Binder design notes: a minibinder against GreA

Target, bacterial transcription elongation factor GreA: MLDVLKRRLSEEIERLTHELRVVLPQAIRKAVEHGDLRENAEYKSALERQQFVQARLSHLSRRLEELARIDLADIPVDRVGFGSRVTVRDVKTGQRETYTLVLGDYIDLEGGQISVASPLGKALLGKRPGDEVVLRLPRGERRLRIEELQTLPQMVESGDAPE

Starting minibinder, 91 residues: MGEEEIFRFAEEDPEKFKELVNKAYIRVESGEDATKFFELLYELGEKLLRGEEVEPSIEEIRRYREKYREKMEEYIEVLLYEIRKYKRERQ

Predicted complex (target, then binder):
Amino acid sequence: MLDVLKRRLSEEIERLTHELRVVLPQAIRKAVEHGDLRENAEYKSALERQQFVQARLSHLSRRLEELARIDLADIPVDRVGFGSRVTVRDVKTGQRETYTLVLGDYIDLEGGQISVASPLGKALLGKRPGDEVVLRLPRGERRLRIEELQTLPQMVESGDAPE
Amino acid sequence: MGEEEIFRFAEEDPEKFKELVNKAYIRVESGEDATKFFELLYELGEKLLRGEEVEPSIEEIRRYREKYREKMEEYIEVLLYEIRKYKRERQ
């Protein structure tokens, strides 16, 4: 269920908030009290962790807001939609690629994320395994066949839901 | 900067450059600006393959990038990603 994914995000946010508000201030205060070379390393490490935690919290809060706007009942179980993990094969070259359809400005290119607003995202929306899509390019076309599909409802039910 | 890496790669392997331009194009937000910018890049690759002079194309790409600077940085970032991914996988 989408509720499970939202709960997992909320729990991580709570854990990181505790770290930011309680654990890290204590570590920083202790490092400042020592005033030697070891303390400089401890201080720097704590500050670096603080920066990471703040960035992580910002990211997770945005993800939770995105999930809150999604009505899972409106996401197709058996067709490509928001949050779907899709494996395609290039009909000409045989190359396989896996993508996850997302919203927002922060696209994880290495993780295979694509925007639903991209040419590829738009072409895949609503399709089923076995369907072929044609992408118009600056010059020419690219034909892709959808070979595997895991939708967001399927991921939530199986416990494999994306972050 | 990243523009120099893109042009250097285009000279090294213009056929692959054209393929990577297409891969990048399908991943960026669609629009007339994206289509025009990536058409210019694809044409650069074609001219390199034909042995034609490319300086007018490079200058046009640079002018287009300056005119739409914020949008073009996303396009450049995605193209650089595809180029760097290809280089890593080639080894």

Structures and outcomes here are all computed, and none rests on a binding measurement. In the text, residues numbered above 91 belong to the target and the rest to the binder. Each variant is built on, and compared with, the best design so far, called the incumbent.

The site spans strand residues such as Glu97, Ile114 and Leu135, the helical pairs Leu109/Glu110 and Pro119/Leu120, and a loop running from Leu137 to Arg139. Binder helix 2 lies across the middle, where Ile26 makes a backbone-to-backbone hydrogen bond with Leu120. Helix 3 faces Pro138 and Arg139, and helix 5 faces Leu109 and Glu110.

1. From what the model says, I26L+E46L likely has little effect on binding. In helix 2, Leu26 keeps the backbone bond to Leu120, adds one to Ser118, and packs against Leu135 and Leu137. In helix 3, Leu46 cannot keep the salt bridge to Arg139, but Glu43 takes it over, which may cushion the loss. The incumbent stays.

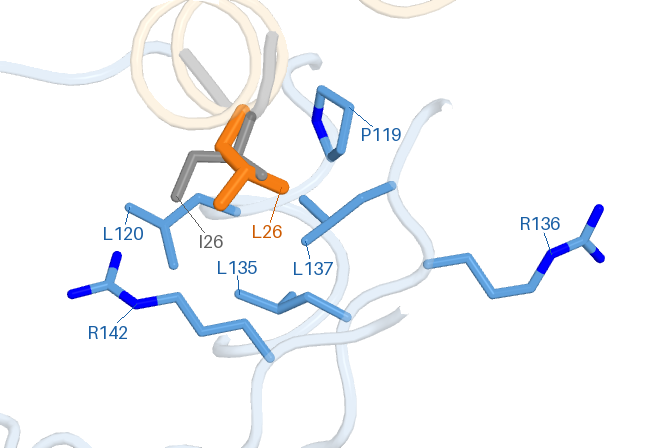
I26L near target Leu120, Leu135 and Leu137, with the old side chain gray, the new one orange and target residues blue. Each close-up shows one of several predicted models, with close polar atoms joined by dashes; the text counts only contacts that most of the models share.

2. Carrying K23Y+V28F, the binder is predicted to attach far less firmly. No reliable pose emerges, so the cause is uncertain. Tyrosine gives up the salt bridge from helix 2 to Glu97, while phenylalanine adds bulk where the loop residue Val28 only grazed Ser118 and Pro119. Neither is kept.

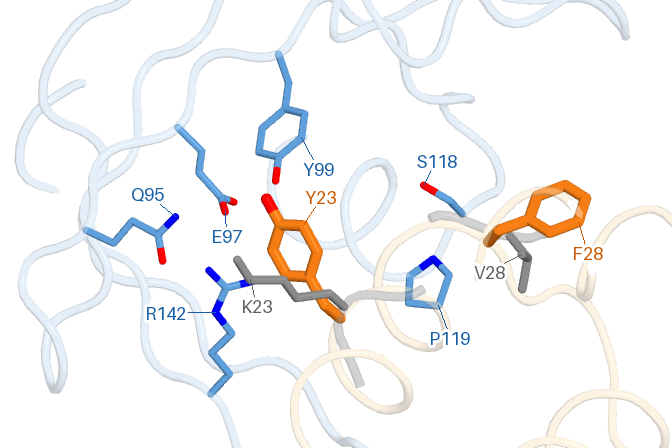
K23Y+V28F laid onto the earlier pose, near target Glu97, Ser118 and Pro119.

3. With I26Y+Y81I included, the binder is expected to fall far behind the incumbent, and the model cannot place it with confidence. Tyrosine may be too large for the spot Ile26 fills against Leu120 and Leu135. In helix 5, isoleucine also removes the ring that lay on Leu109 and Glu110. Both are dropped.

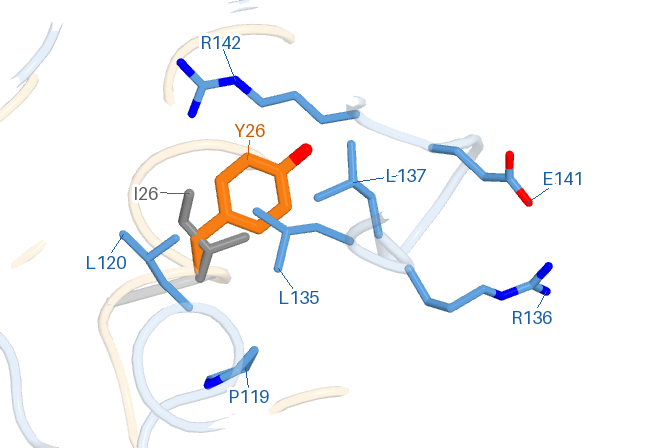
I26Y laid onto the earlier pose, near target Leu120 and Leu135.

4. The model suggests that N22F+E74Y leaves binding about the same. Asn22 in helix 2 rested on Leu137, and Phe22 also reaches Leu135, Arg136 and Arg142. Tyr74 in helix 5 finds new packing on Asp105 and Tyr106, while Tyr25 loses Pro138. The wider footprint brings no clear gain, and the incumbent stands.

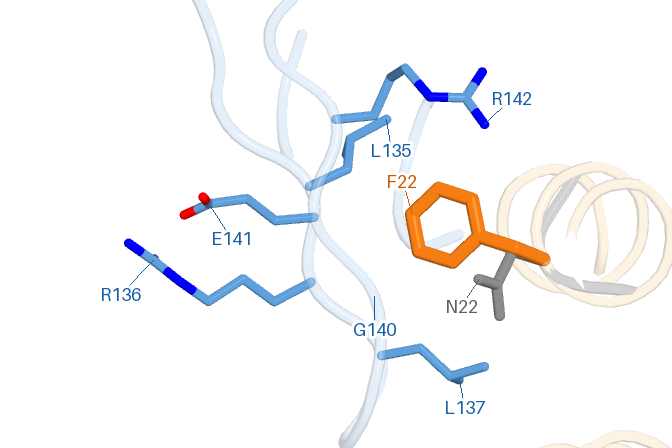
N22F near target Leu135, Leu137 and Arg142, with the old binder laid onto the new pose.

5. Carrying I26A+Y81F, the binder is predicted to hold more firmly. Ala26 packs less than isoleucine but still touches Leu135, keeps the Leu120 backbone bond and adds one to Ser118. Phe81 loses the hydrogen bond to the Leu109 backbone yet stays against Leu109 and Glu110, and Val78 joins it on Leu109. Closer nonpolar packing of helix 5 may help, though neither replacement is isolated. This becomes the incumbent.

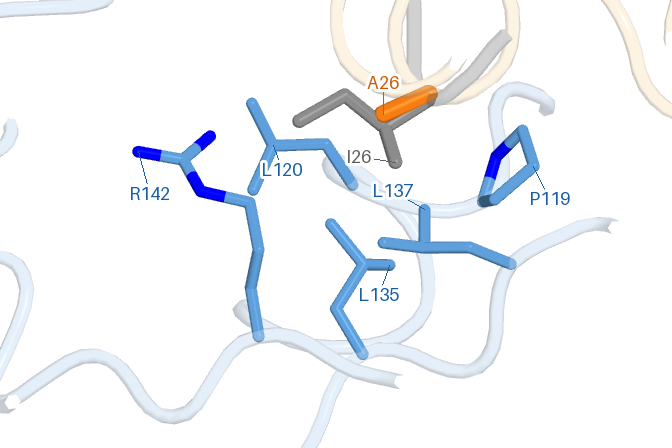
I26A near target Pro119, Leu120 and Leu135.

6. As long as E39H+R88K is included, the binder is expected to underperform the incumbent. Glu39 in helix 3 packed on Pro138, which histidine only brushes. Lys88 in helix 5 retains the positive charge but loses the salt bridge to Glu110, perhaps for want of arginine's reach. Both are discarded.

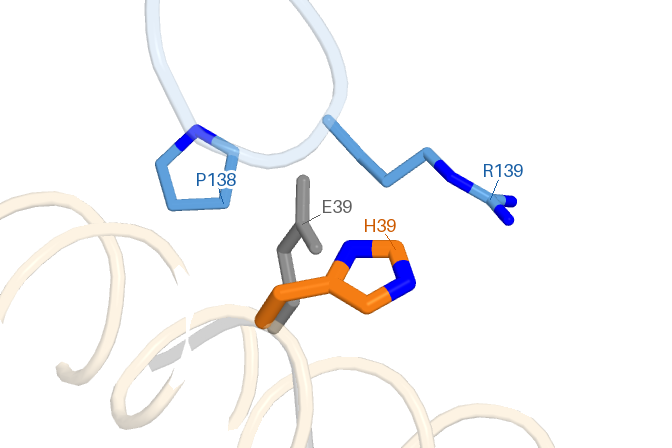
E39H near target Pro138 and Arg139.

7. By the model's account, E39K+Y42S+E46A+F81Y likely diminishes binding sharply. There is no dependable pose to inspect. Helix 3 loses the ring that packed on Arg139 and the acid that paired with it, and gains a nearby positive charge. These seem likelier causes than Tyr81, which the starting design accommodated. Nothing is carried forward.

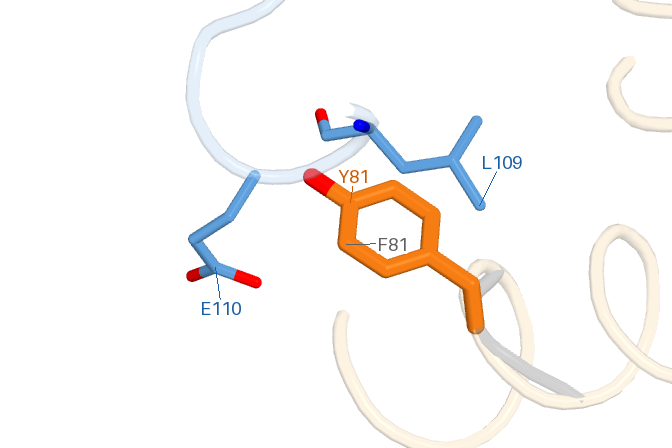
F81Y laid onto the earlier pose, near target Leu109 and Glu110.

8. With E46Q+F81N, predicted attachment is much weaker, and the pose is again unresolved. Glutamine neutralizes the partner of Arg139, and small, polar asparagine replaces the ring on Leu109. Since variant 1 tolerated losing Glu46, position 81 is the stronger suspect. The incumbent remains.

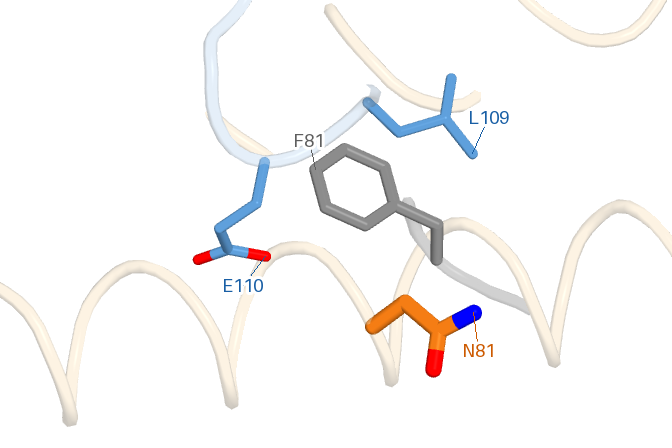
F81N laid onto the earlier pose, near target Leu109 and Glu110.

9. With R27M+E43D included, the binder is expected to outbind the incumbent. Met27 in helix 2 gives up arginine's hydrogen bonds to the Leu109 and Gln113 backbones but keeps packing on Ile114, a plausible match for an uncharged chain. In helix 3, Asp43 and Glu39 now form salt bridges with Arg139 in place of Glu46. Either change could account for the gain, and both are adopted.

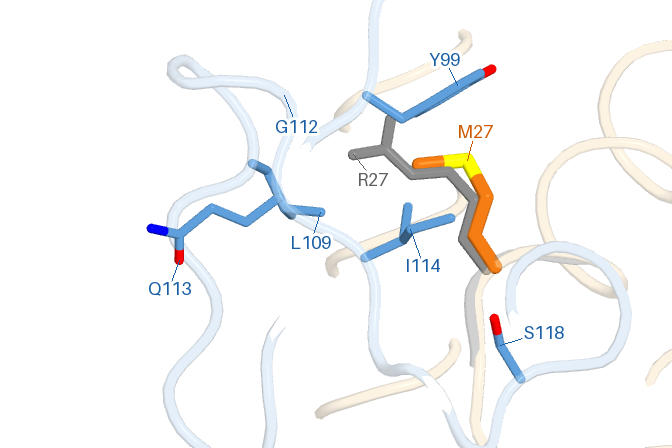
R27M near target Leu109, Gln113 and Ile114.

10. From what the model says, K23E+M27L likely makes little difference to binding. Leu27 packs on Ile114 as methionine did. Glu23 loses the salt bridge to Glu97 and only skims Arg142, so that bridge appears dispensable here. The incumbent is unchanged.

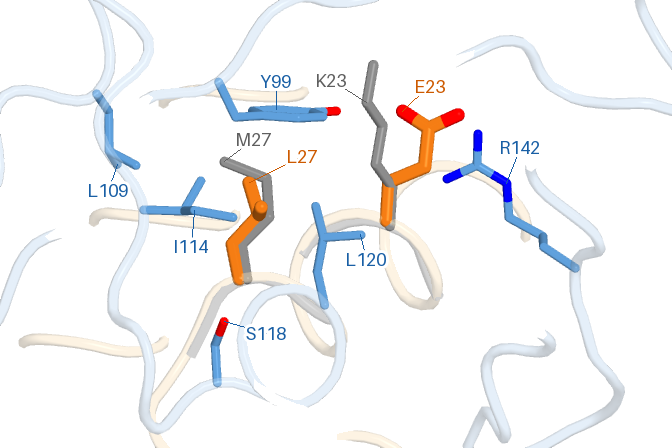
K23E+M27L near target Ile114 and Arg142, with the old binder laid onto the new pose.

11. Carrying A26I+F38I, the binder should attach more firmly, according to the prediction. The restored Ile26 packs on Leu120 and Leu135 and keeps the Leu120 backbone bond, though not the one to Ser118. Ile38 in helix 3 reaches Pro138, where phenylalanine had no stable contact. Thr35 also meets Pro138, and Glu29 bonds to Ser115. Fuller nonpolar packing is a plausible explanation, and this is the new incumbent.

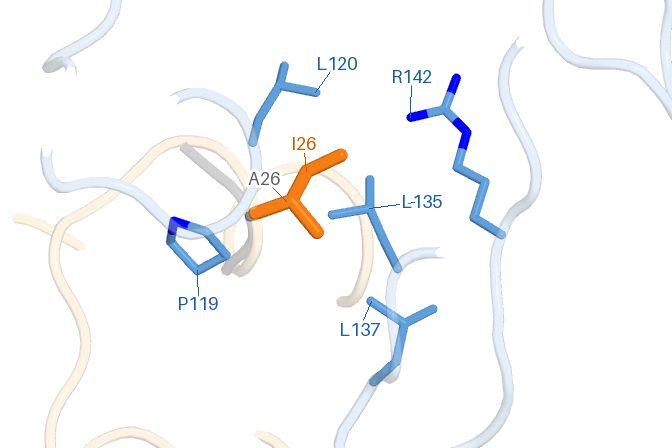
A26I near target Leu120, Leu135 and Leu137.

12. With E29D+S30T+E39D+F81Y, the binder is expected to trail the incumbent by a wide margin. In the loop after helix 2, the shorter Asp29 loses Ser115 and touches only Ala117, while Thr30, like serine, has no lasting contact. Asp39 keeps the Arg139 salt bridge but not the packing. Tyr81 regains its bond to the Leu109 backbone, but Asn22 loses one to the Arg139 backbone. The shortened acids may contribute, though none is isolated. All are dropped.

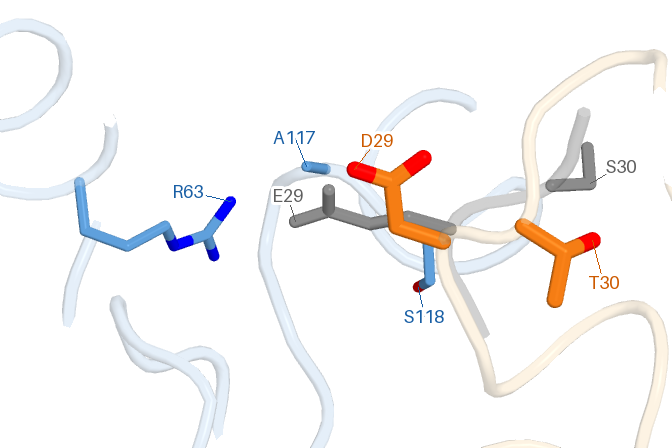
E29D+S30T near target Arg63, Ala117 and Ser118, with the old binder laid onto the new pose.

13. The model indicates that M27L+S30Y likely weakens binding greatly. Leu27 packs on Tyr99, which methionine only grazed, Tyr30 finds no steady partner, and Tyr25 loses Pro119. These contacts hardly explain so large a fall. Leu27 was tolerated in variant 10, so suspicion falls on bulk at loop position 30. The incumbent holds.

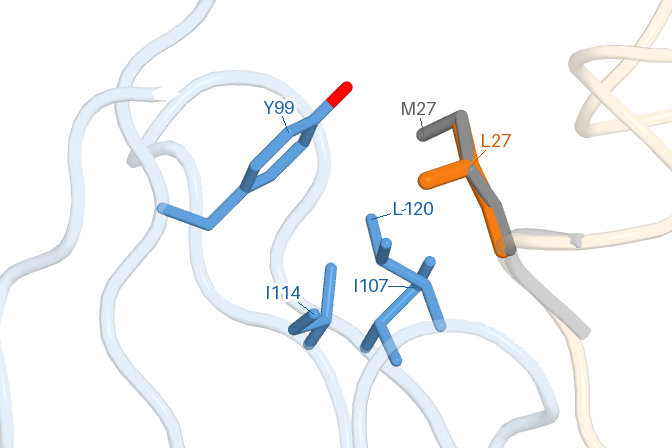
M27L near target Tyr99 and Ile114, with the old binder laid onto the new pose.

14. Carrying E29P+T35P+Y42L+E77R, the binder is predicted to grip more firmly. Pro29 loses the hydrogen bond to Ser115 but packs along Ser115, Ala117 and Ser118, and may stiffen the loop. In helix 3, Pro35 lets go of Pro138, while Leu42 packs on Arg139 as tyrosine did. Arg77 in helix 5 adds packing on Leu109, presumably through its aliphatic stem. The replacements share the credit and together form the new incumbent.

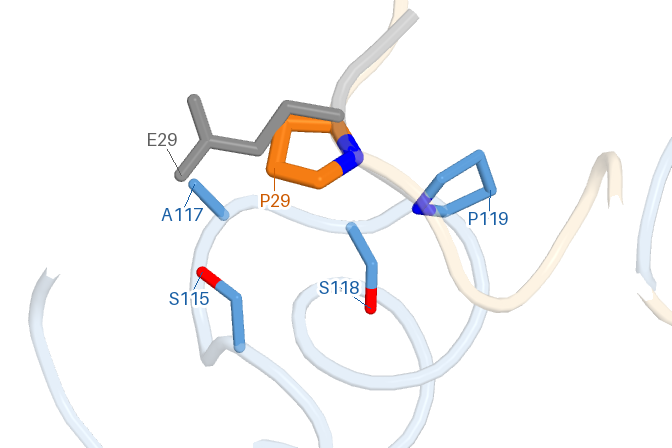
E29P near target Ser115, Ala117 and Ser118.

15. As long as Y25F+D43R+R63E+F81H is included, the binder is expected to lag behind the incumbent. Phe25 in helix 2 keeps packing on Leu137 and Pro138, and the more polar His81 stays on Leu109 and Glu110. Position 63, in helix 4, has no steady target contact either way. Arg43 turns a salt bridge into a like charge beside Arg139, the most evident liability. None is retained.

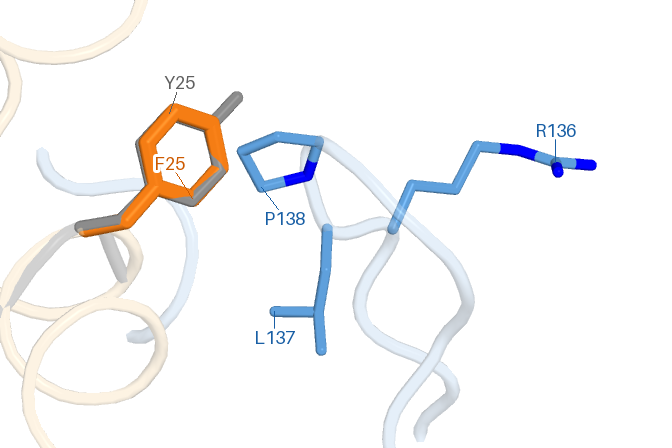
Y25F near target Arg136, Leu137 and Pro138.

16. From what the model says, P29L+L42W likely diminishes binding substantially. Leu29 makes only glancing contact with Ser115 and Ala117, where proline sat closely. Trp42 still packs on Arg139. Losing proline's fit may be responsible, though tryptophan's bulk cannot be excluded. The incumbent stays.

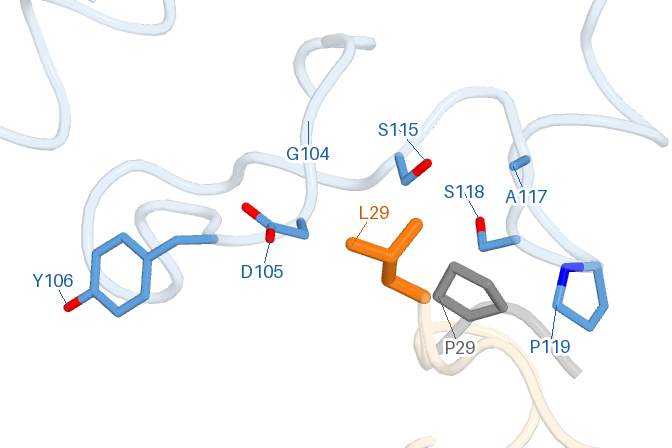
P29L near target Ser115, Ala117 and Ser118.

17. Carrying E3L+N22K, the binder is predicted to attach less firmly. Position 3, in helix 1, has no stable target contact before or after, and Lys22 packs on Leu137 as asparagine did. The contacts leave the decline unexplained, although a positive charge near the arginine-bearing loop might contribute. Neither is kept.

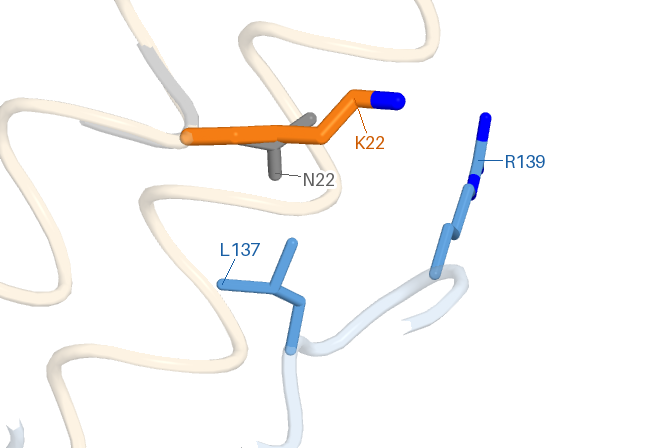
N22K near target Leu137 and Arg139, with the old binder laid onto the new pose.

The best design is variant 14, with a confidently modelled interface and far better predicted binding than the start. It carries R27M+E29P+T35P+F38I+Y42L+E43D+E77R+Y81F, and position 26 is isoleucine again.

Final sequence: MGEEEIFRFAEEDPEKFKELVNKAYIMVPSGEDAPKFIELLLDLGEKLLRGEEVEPSIEEIRRYREKYREKMEEYIRVLLFEIRKYKRERQ

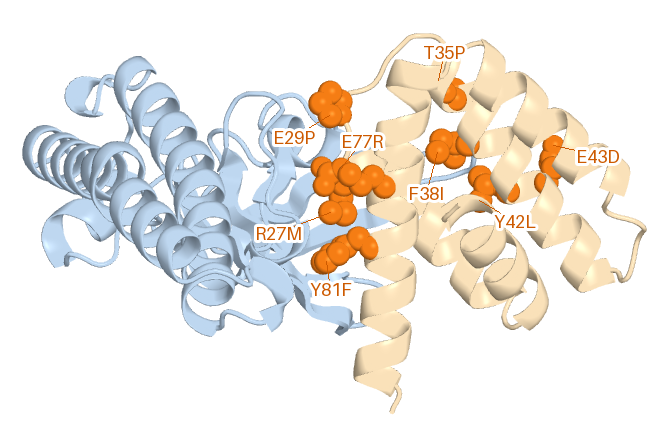
The final complex, with the target pale blue, the binder pale orange and side chains that differ from the start as orange spheres.

The predictions favor a largely nonpolar center with charged partners at its edges. Position 26 bonds to the Leu120 backbone and suits an aliphatic side chain against Leu135, whether isoleucine, leucine or alanine. Tyr25 and Ile38 cover the Leu137–Pro138 stretch, Met27 meets Ile114, and compact Pro29 fits along Ser115, Ala117 and Ser118. On helix 5, the favored arrangement is Phe81 against Leu109, supported by Arg77 and Val78, with Arg88 pairing with Glu110. Lys23 and Lys85 pair with Glu97, although Lys23 seems replaceable. Arg139 is best served by a nearby acid, here Asp43, plus packing from position 42.

The same predictions argue against positive charge on helix 3 near Arg139, tyrosine at 26, bulky side chains at loop positions 28 to 30, and losing the ring at 81. Every variant combines replacements, so these preferences are inferences from groups of changes.